Student: The target is an HSP20 type chaperone from Halobacteria.

Target sequence: MSALRDALRDLSDDVFFDLLESEDAYLLVLDVPGVTLESLDVAVEEGRLVVNAEREKDRPGDYRYVEENRPVFVDISLPLPDDASADAPSAEVDRGVLEINIPRRTTETTIDVTAPDRERSNDDVDAEPR

Starting minibinder: PPEWMRRLAARIREYERALERNAGVLSPRAYRRGKRILEFLKEFFAEGEEHYSEESLNSLAKIFEKYLAKALARAAAQ

A model of the two together, with the target as the first chain:
């Protein structure tokens, strides 16, 4: 996790991102204006998440660039978290937002501590505010 | 042709040679991506000159340089 966060911090000069987590997955959200499904390739290679994309930029024929600061190529390589599942990540791109779901392998089962807890009626704890 | 264009043409040749020298060290994916970036840069000379300034071309060339350097660093770490 810290390796991934460090890599994303280095990336933040070039690409805006959010990183979210749940019990089952990480979600990486990247701003990639102009990238479409046809111009996107996401893979896992040697424990790294690899994103290769090309930004479509309209270039009207009667214009020339004075400033060009939006790069055509997006190339990202990030270490997977230690608890990434063997299942492949999935990716979706919609209107210039790339979402990459990275399944987690953590199958931590909370072992119930069988302390001799009294048969107390805490059964109304299911979401009922106390 | 402008001097900066001659320099870019020379840089593209150097990039091609660097990519090919390292083809055996790079993963097939990394090699194909490097080739894609170079082919785009080469197509720029054939069609897109009126759309790009020297600064834009230098930015695109720098993208390749950064890509190859990172790919080689990862390959060396293996």
């Amino acid at each position: 996790m810290s390796a991934l966060r460090d890599a994303l911090r280095d990336l933040s000069d070039d690409v805006f991102f959010d990183l979210l987590e749940s019990e089952d997955a990480y979600l990486l959200v990247l701003d990639v204006p102009g990238v479409t499904l046809e111009s996107l390739d996401v893979a896992v290679e040697e424990g790294r998440l690899v994103v290769n994309a090309e930004r479509e930029k309209d270039r009207p024929g009667d214009y020339r660039y004075v400033e060009e600061n939006r790069p055509v190529f997006v190339d990202i390589s990030l270490p997977l978290p230690d608890d990434a599942s063997a299942d492949a990540p999935s990716a979706e791109v919609d209107r210039g937002v790339l979402e990459i779901n990275i399944p987690r392998r953590t199958t931590e089962t909370t072992i119930d501590v069988t302390a001799p807890d009294r048969e107390r009626s805490n059964d109304d704890v299911d979401a009922e505010p106390r | 042709p402008p001097e900066w264009m001659r320099r870019l043409a020379a840089r593209i040749r150097e990039y091609e040679r660097a990519l090919e020298r390292n083809a055996g060290v790079l993963s097939p994916r990394a090699y194909r991506r490097g080739k894609r970036i170079l082919e785009f840069l080469k197509e720029f000379f054939a069609e897109g000159e009126e759309h790009y300034s020297e600064e834009s071309l230098n930015s695109l060339a720098k993208i390749f340089e950064k890509y190859l350097a990172k790919a080689l660093a990862r390959a060396a770490a293996q």

Tutor: All the structures and binding effects here are predicted by computation, and none is measured.

Student: The first round is H51E. The binder's loop residue His51 rests against target Arg59 and shares a backbone hydrogen bond with target Tyr65. What happens?

Tutor: The mutation is computed to be neutral, so the start remains the running best. Glu51 keeps no hold on the target, but binder Glu55 also no longer sits near the like charge of target Glu67. The loss and the relief may offset each other.

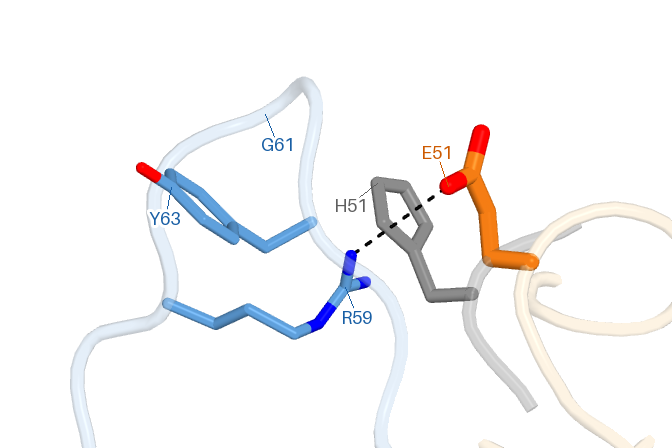
H51E near target Arg59, Gly61 and Tyr63, with the old binder laid onto the new pose, the old side chain gray, the new one orange and target residues blue. Only one of the repeated predictions is pictured each time, with dashes for its possible hydrogen bonds; some don't hold up in repeat predictions, and the text doesn't count them.

Student: What about E55Q? In helix 3 of the binder, Glu55 lies close to target Glu67.

Tutor: This is computed to be favorable and becomes the running best. Gln55 hydrogen-bonds to target Asn69 and the backbone of target Glu68. Glutamine has about the same reach as glutamate, but it is uncharged and can donate hydrogen bonds, which probably suits this acidic loop.

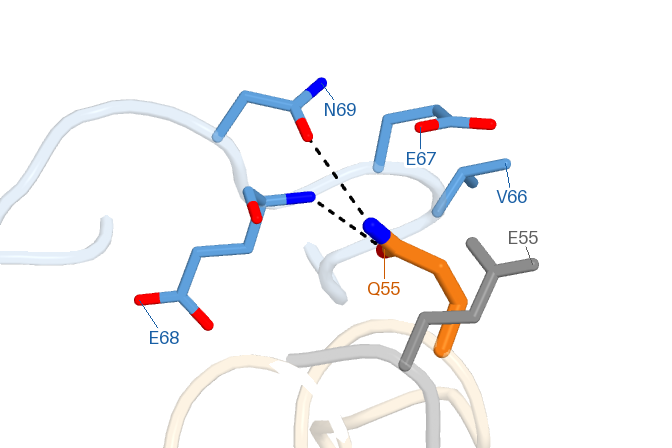
E55Q beside target Val66, Glu67, Glu68 and Asn69.

Student: Next is R33H, in helix 2. Binder Arg33 lies against target Asn52, Phe73 and Asp75, hydrogen-bonds to the backbone of Ala53, and forms salt bridges with Glu54 and Asp75.

Tutor: It is computed to be strongly unfavorable, and Arg33 stays. The binder can no longer be placed reliably on the target. Histidine is shorter and mostly uncharged, so it probably cannot span the two acidic side chains.

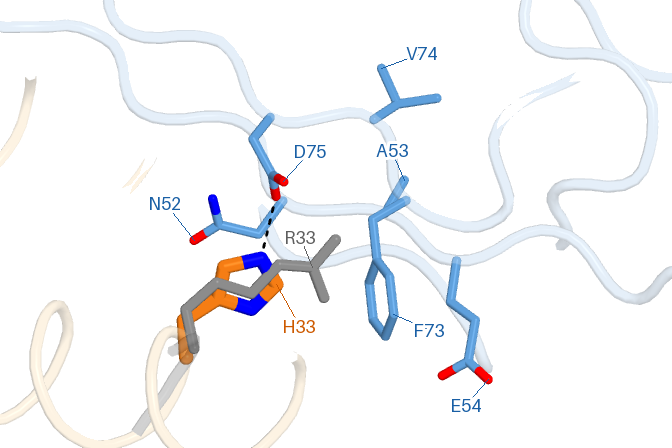
R33H with target Asn52, Ala53, Glu54, Phe73, Val74 and Asp75.

Student: And R29L, in the same helix? Binder Arg29 makes a salt bridge with target Asp41, touches Glu45 and Val50, and hydrogen-bonds to Asn52.

Tutor: Leucine there is computed to be unfavorable and is not kept. The variant's placement is uncertain, so no new contacts can be assigned. Leucine might suit target Val50, but it can supply neither the salt bridge nor the hydrogen bond, which is the likely cost.

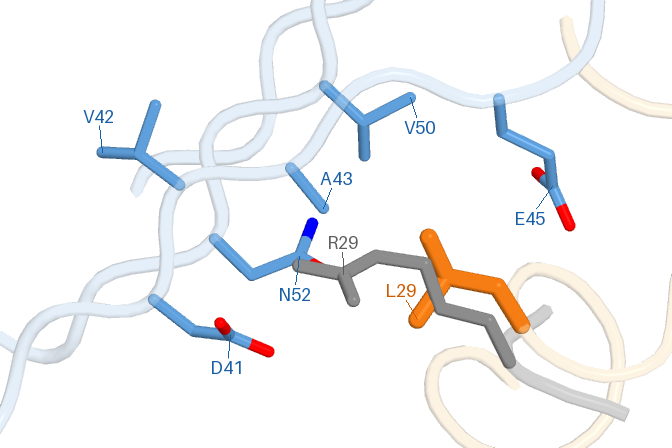
R29L with target Asp41, Val42, Ala43, Glu45, Val50 and Asn52.

Student: R36H changes another helix 2 arginine, one that forms a salt bridge with target Glu54. How does it fare?

Tutor: The effect is computed to be neutral, and Arg36 is retained. His36 hydrogen-bonds to target Glu54 and nestles against it and Phe73. Elsewhere, binder His51 gains a backbone hydrogen bond to target Arg59, while binder Arg33 loses its salt bridge with target Glu54. These changes plausibly balance.

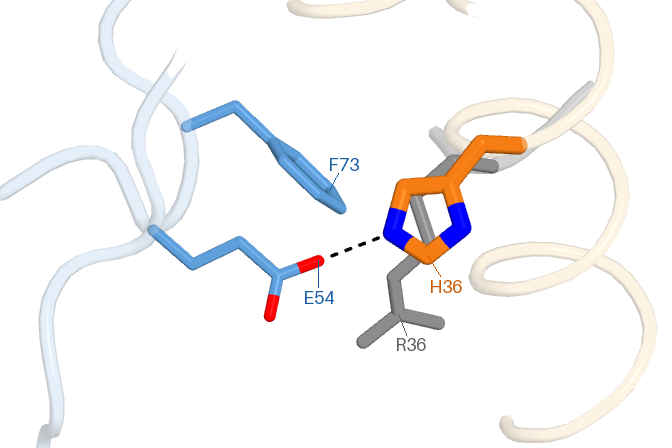
R36H beside target Glu54 and Phe73.

Student: Y52F removes the hydroxyl from binder Tyr52, a loop residue that leans on target Tyr65.

Tutor: That too is computed to be neutral, leaving the running best unchanged. Phe52 has no lasting contact with the target, which suggests that the tyrosine's packing contributes little.

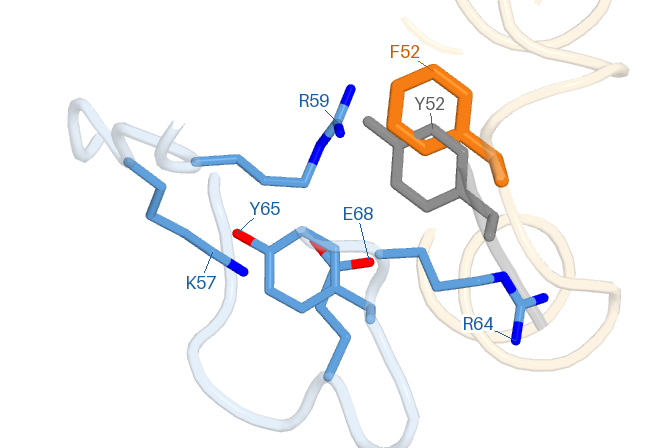
Y52F with target Lys57, Arg59, Arg64, Tyr65 and Glu68.

Student: What does R33E do? It reverses the charge of the binder arginine that pairs with target Glu54 and Asp75.

Tutor: The reversal is computed to be highly unfavorable and is dropped. No dependable binding arrangement emerges. Glutamate would bring a negative charge next to two others, probably replacing attraction with repulsion.

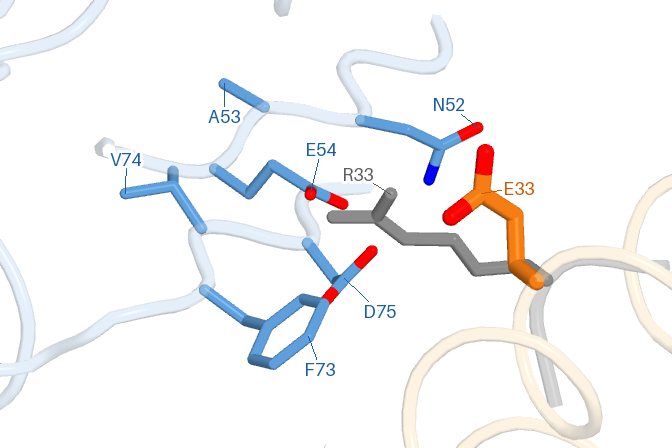
R33E laid onto the earlier design's pose, with target Asn52, Ala53, Glu54, Phe73, Val74 and Asp75.

Student: E49D shortens binder Glu49, a loop residue that only grazes target Arg64.

Tutor: This round is computed to be neutral, so Glu49 remains. Asp49 makes no persistent contact. With the charge preserved and so faint a contact beforehand, there is presumably little to lose.

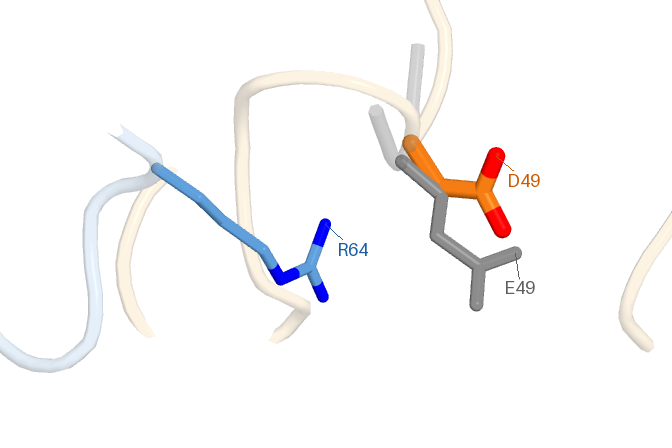
E49D near target Arg64.

Student: How about R29H? It puts histidine in place of the binder arginine that reaches target Asp41, Glu45, Val50 and Asn52.

Tutor: It is computed to be unfavorable by a large margin, and Arg29 stays. The prediction does not settle on a trustworthy pose. Both histidine and leucine lack arginine's length and steady positive charge, which probably matter beside target Asp41. The contacts do not explain why histidine fares worse than leucine.

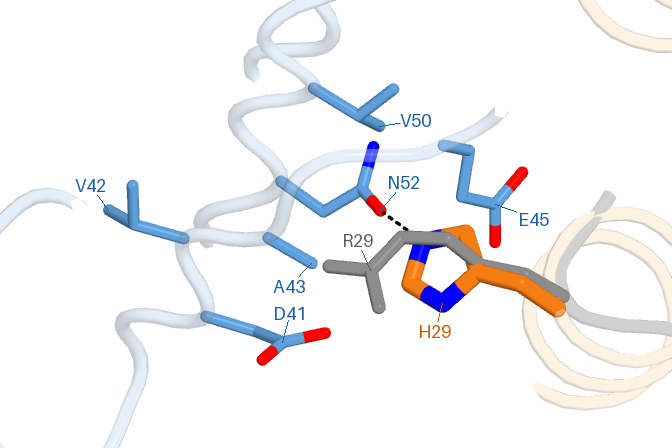
R29H with target Asp41, Val42, Ala43, Glu45, Val50 and Asn52.

Student: Next comes F40I. Binder Phe40, in helix 2, sits against target Val72 and Phe73.

Tutor: Isoleucine is computed to be unfavorable and is not carried forward. Ile40 touches target Glu54 and Phe73, leaving Val72 to the binder's Phe44, and binder Arg29 loses its hydrogen bond to target Asn52. A smaller, branched side chain likely covers this hydrophobic patch less well than a broad ring.

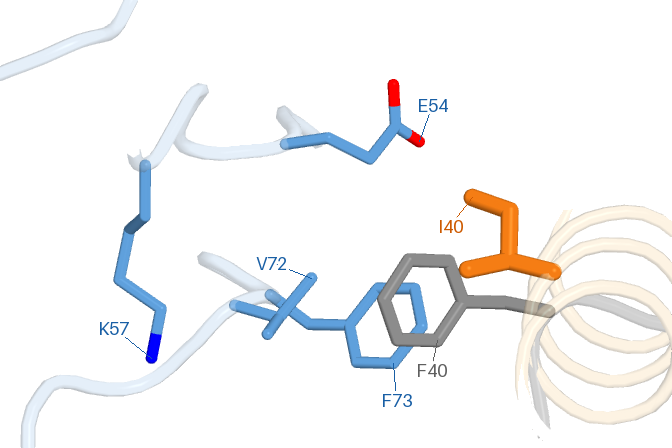
F40I with target Glu54, Lys57, Val72 and Phe73.

Student: R33A puts a methyl group in place of the binder side chain that meets target Asn52, Ala53, Glu54, Phe73 and Asp75. What is the result?

Tutor: Alanine is computed to be very unfavorable, so the running best keeps Arg33. Where this variant would sit on the target is unclear. Alanine adds neither bulk nor a repelling charge, so losing the arginine's own interactions appears to be enough. That reading also fits histidine and glutamate at this position.

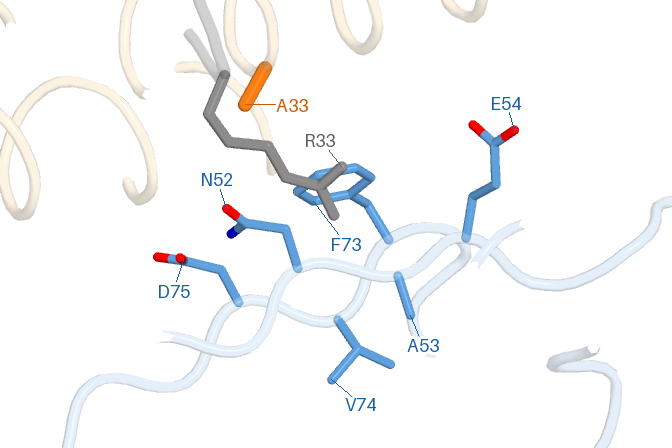
R33A with target Asn52, Ala53, Glu54, Phe73, Val74 and Asp75.

Student: And F44R? In the running best, binder Phe44 sits one turn past Phe40 along helix 2, with no consistent target contact.

Tutor: This mutation is computed to be strongly favorable, and it joins E55Q in the running best. Arg44 forms a salt bridge with target Glu68. Binder Ser53 gains a backbone-to-backbone hydrogen bond with target Tyr65 and touches Val66, while binder Ser59 hydrogen-bonds to the backbone of target Glu68. The new charge pair may hold the target loop where these other contacts can form.

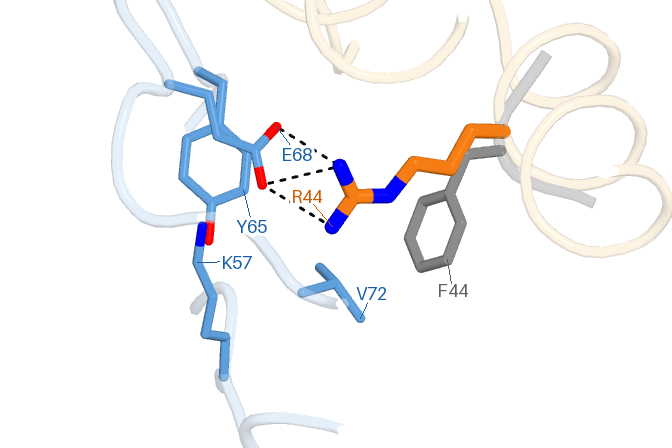
F44R with target Lys57, Tyr65, Glu68 and Val72.

Student: E49D comes up again, now with Arg44 present. In this design the backbone of binder Glu49 hydrogen-bonds to target Arg64.

Tutor: Once more it is computed to be neutral, and Glu49 is retained. Asp49 makes the same hydrogen bond. Because that bond uses the binder's backbone, the length of the side chain probably matters little.

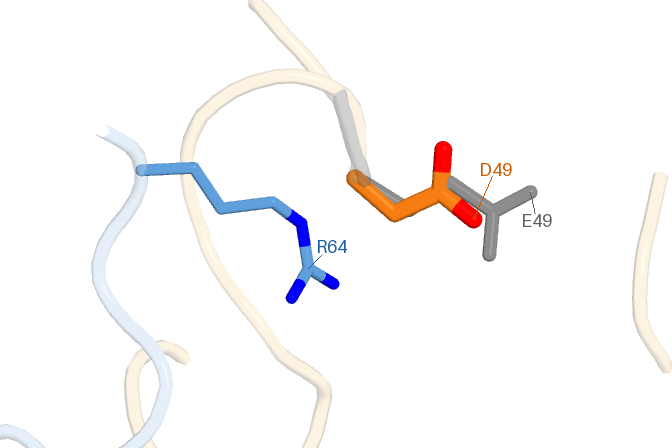
E49D beside target Arg64.

Student: What about I63H? Binder Ile63, in helix 3, rests on target Pro71.

Tutor: Histidine here is computed to be favorable and enters the running best alongside E55Q and F44R. His63 lies against target Phe73 and Asp75 instead, and hydrogen-bonds to Asp75. Its ring offers both a flat face and polar nitrogens, which likely suits a spot where an aromatic side chain neighbors an acidic one.

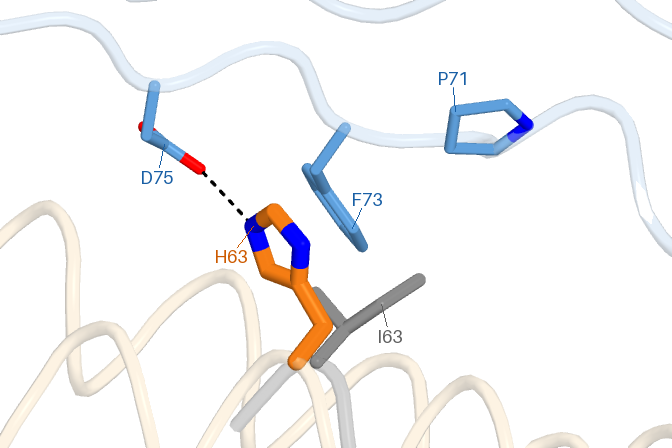
I63H with target Pro71, Phe73 and Asp75.

Student: E50D shortens binder Glu50, a loop residue that just brushes target Arg64. How does that go?

Tutor: The swap is computed to be neutral and is not adopted. Asp50 brushes the same arginine just as lightly. Neither the charge nor the contact changes, so the target probably sees little difference.

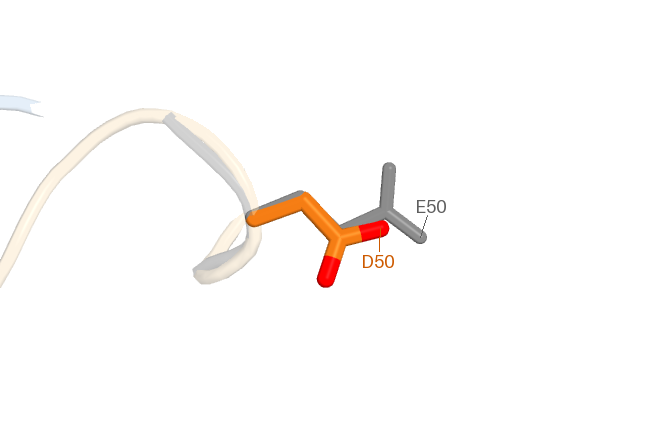
E50D, with no target residue near enough to be drawn.

Student: And E47T? Binder Glu47, in helix 2, forms a salt bridge with target Arg59.

Tutor: Threonine is computed to be neutral, and Glu47 stays. Thr47 gives up the salt bridge and finds no regular partner on the target. That bridge seems to add little, perhaps because water competes for both charges.

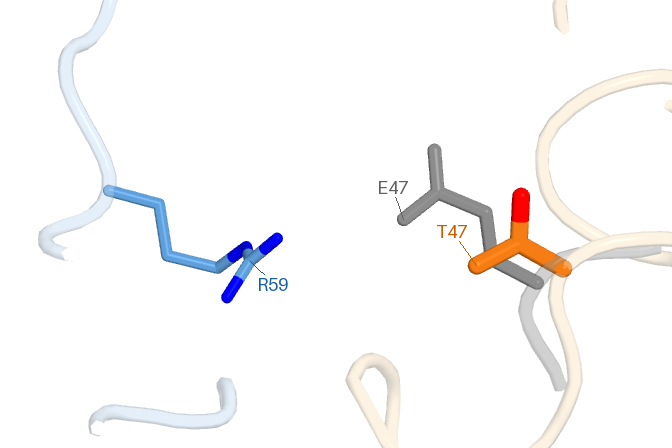
E47T near target Arg59.

Student: Which design comes out best overall?

Tutor: The one carrying E55Q/F44R/I63H. Together these mutations are computed to be strongly favorable relative to the start, and the interface is predicted with confidence.

Final sequence: PPEWMRRLAARIREYERALERNAGVLSPRAYRRGKRILEFLKERFAEGEEHYSEQSLNSLAKHFEKYLAKALARAAAQ

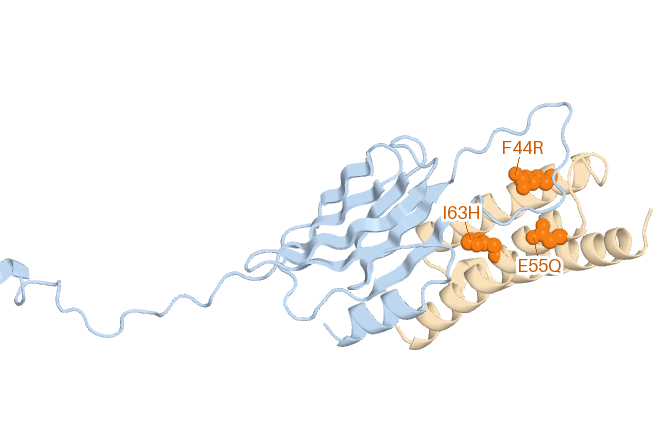
The whole final complex, with the target pale blue, the binder pale orange and the side chains of E55Q/F44R/I63H as orange spheres.

Student: So what does this target want from a binder?

Tutor: The predictions favor positive charges and hydrogen-bond donors facing its acidic residues, arranged around a small hydrophobic patch. Binder helix 2 carries much of the interface. It needs arginine at position 33, reaching target Asp75 and the neighboring backbone, and at position 29, pairing with target Asp41. Arginine at binder position 44 adds a bridge to target Glu68. Binder Phe40 covers target Val72 and Phe73, with binder Ile37 and Leu60 also against that target ring.

In binder helix 3, the predictions prefer polar side chains at two sites: glutamine at 55 for target Glu68 and Asn69, and histidine at 63 for target Phe73 and Asp75. Binder positions 36, 47 and 49 to 52 tolerate the substitutions tried, with no clear computed gain. The predictions argue against replacing binder Arg29 or Arg33, trading the ring at position 40 for a smaller branched side chain, and leaving a negative charge at position 55 beside target Glu67.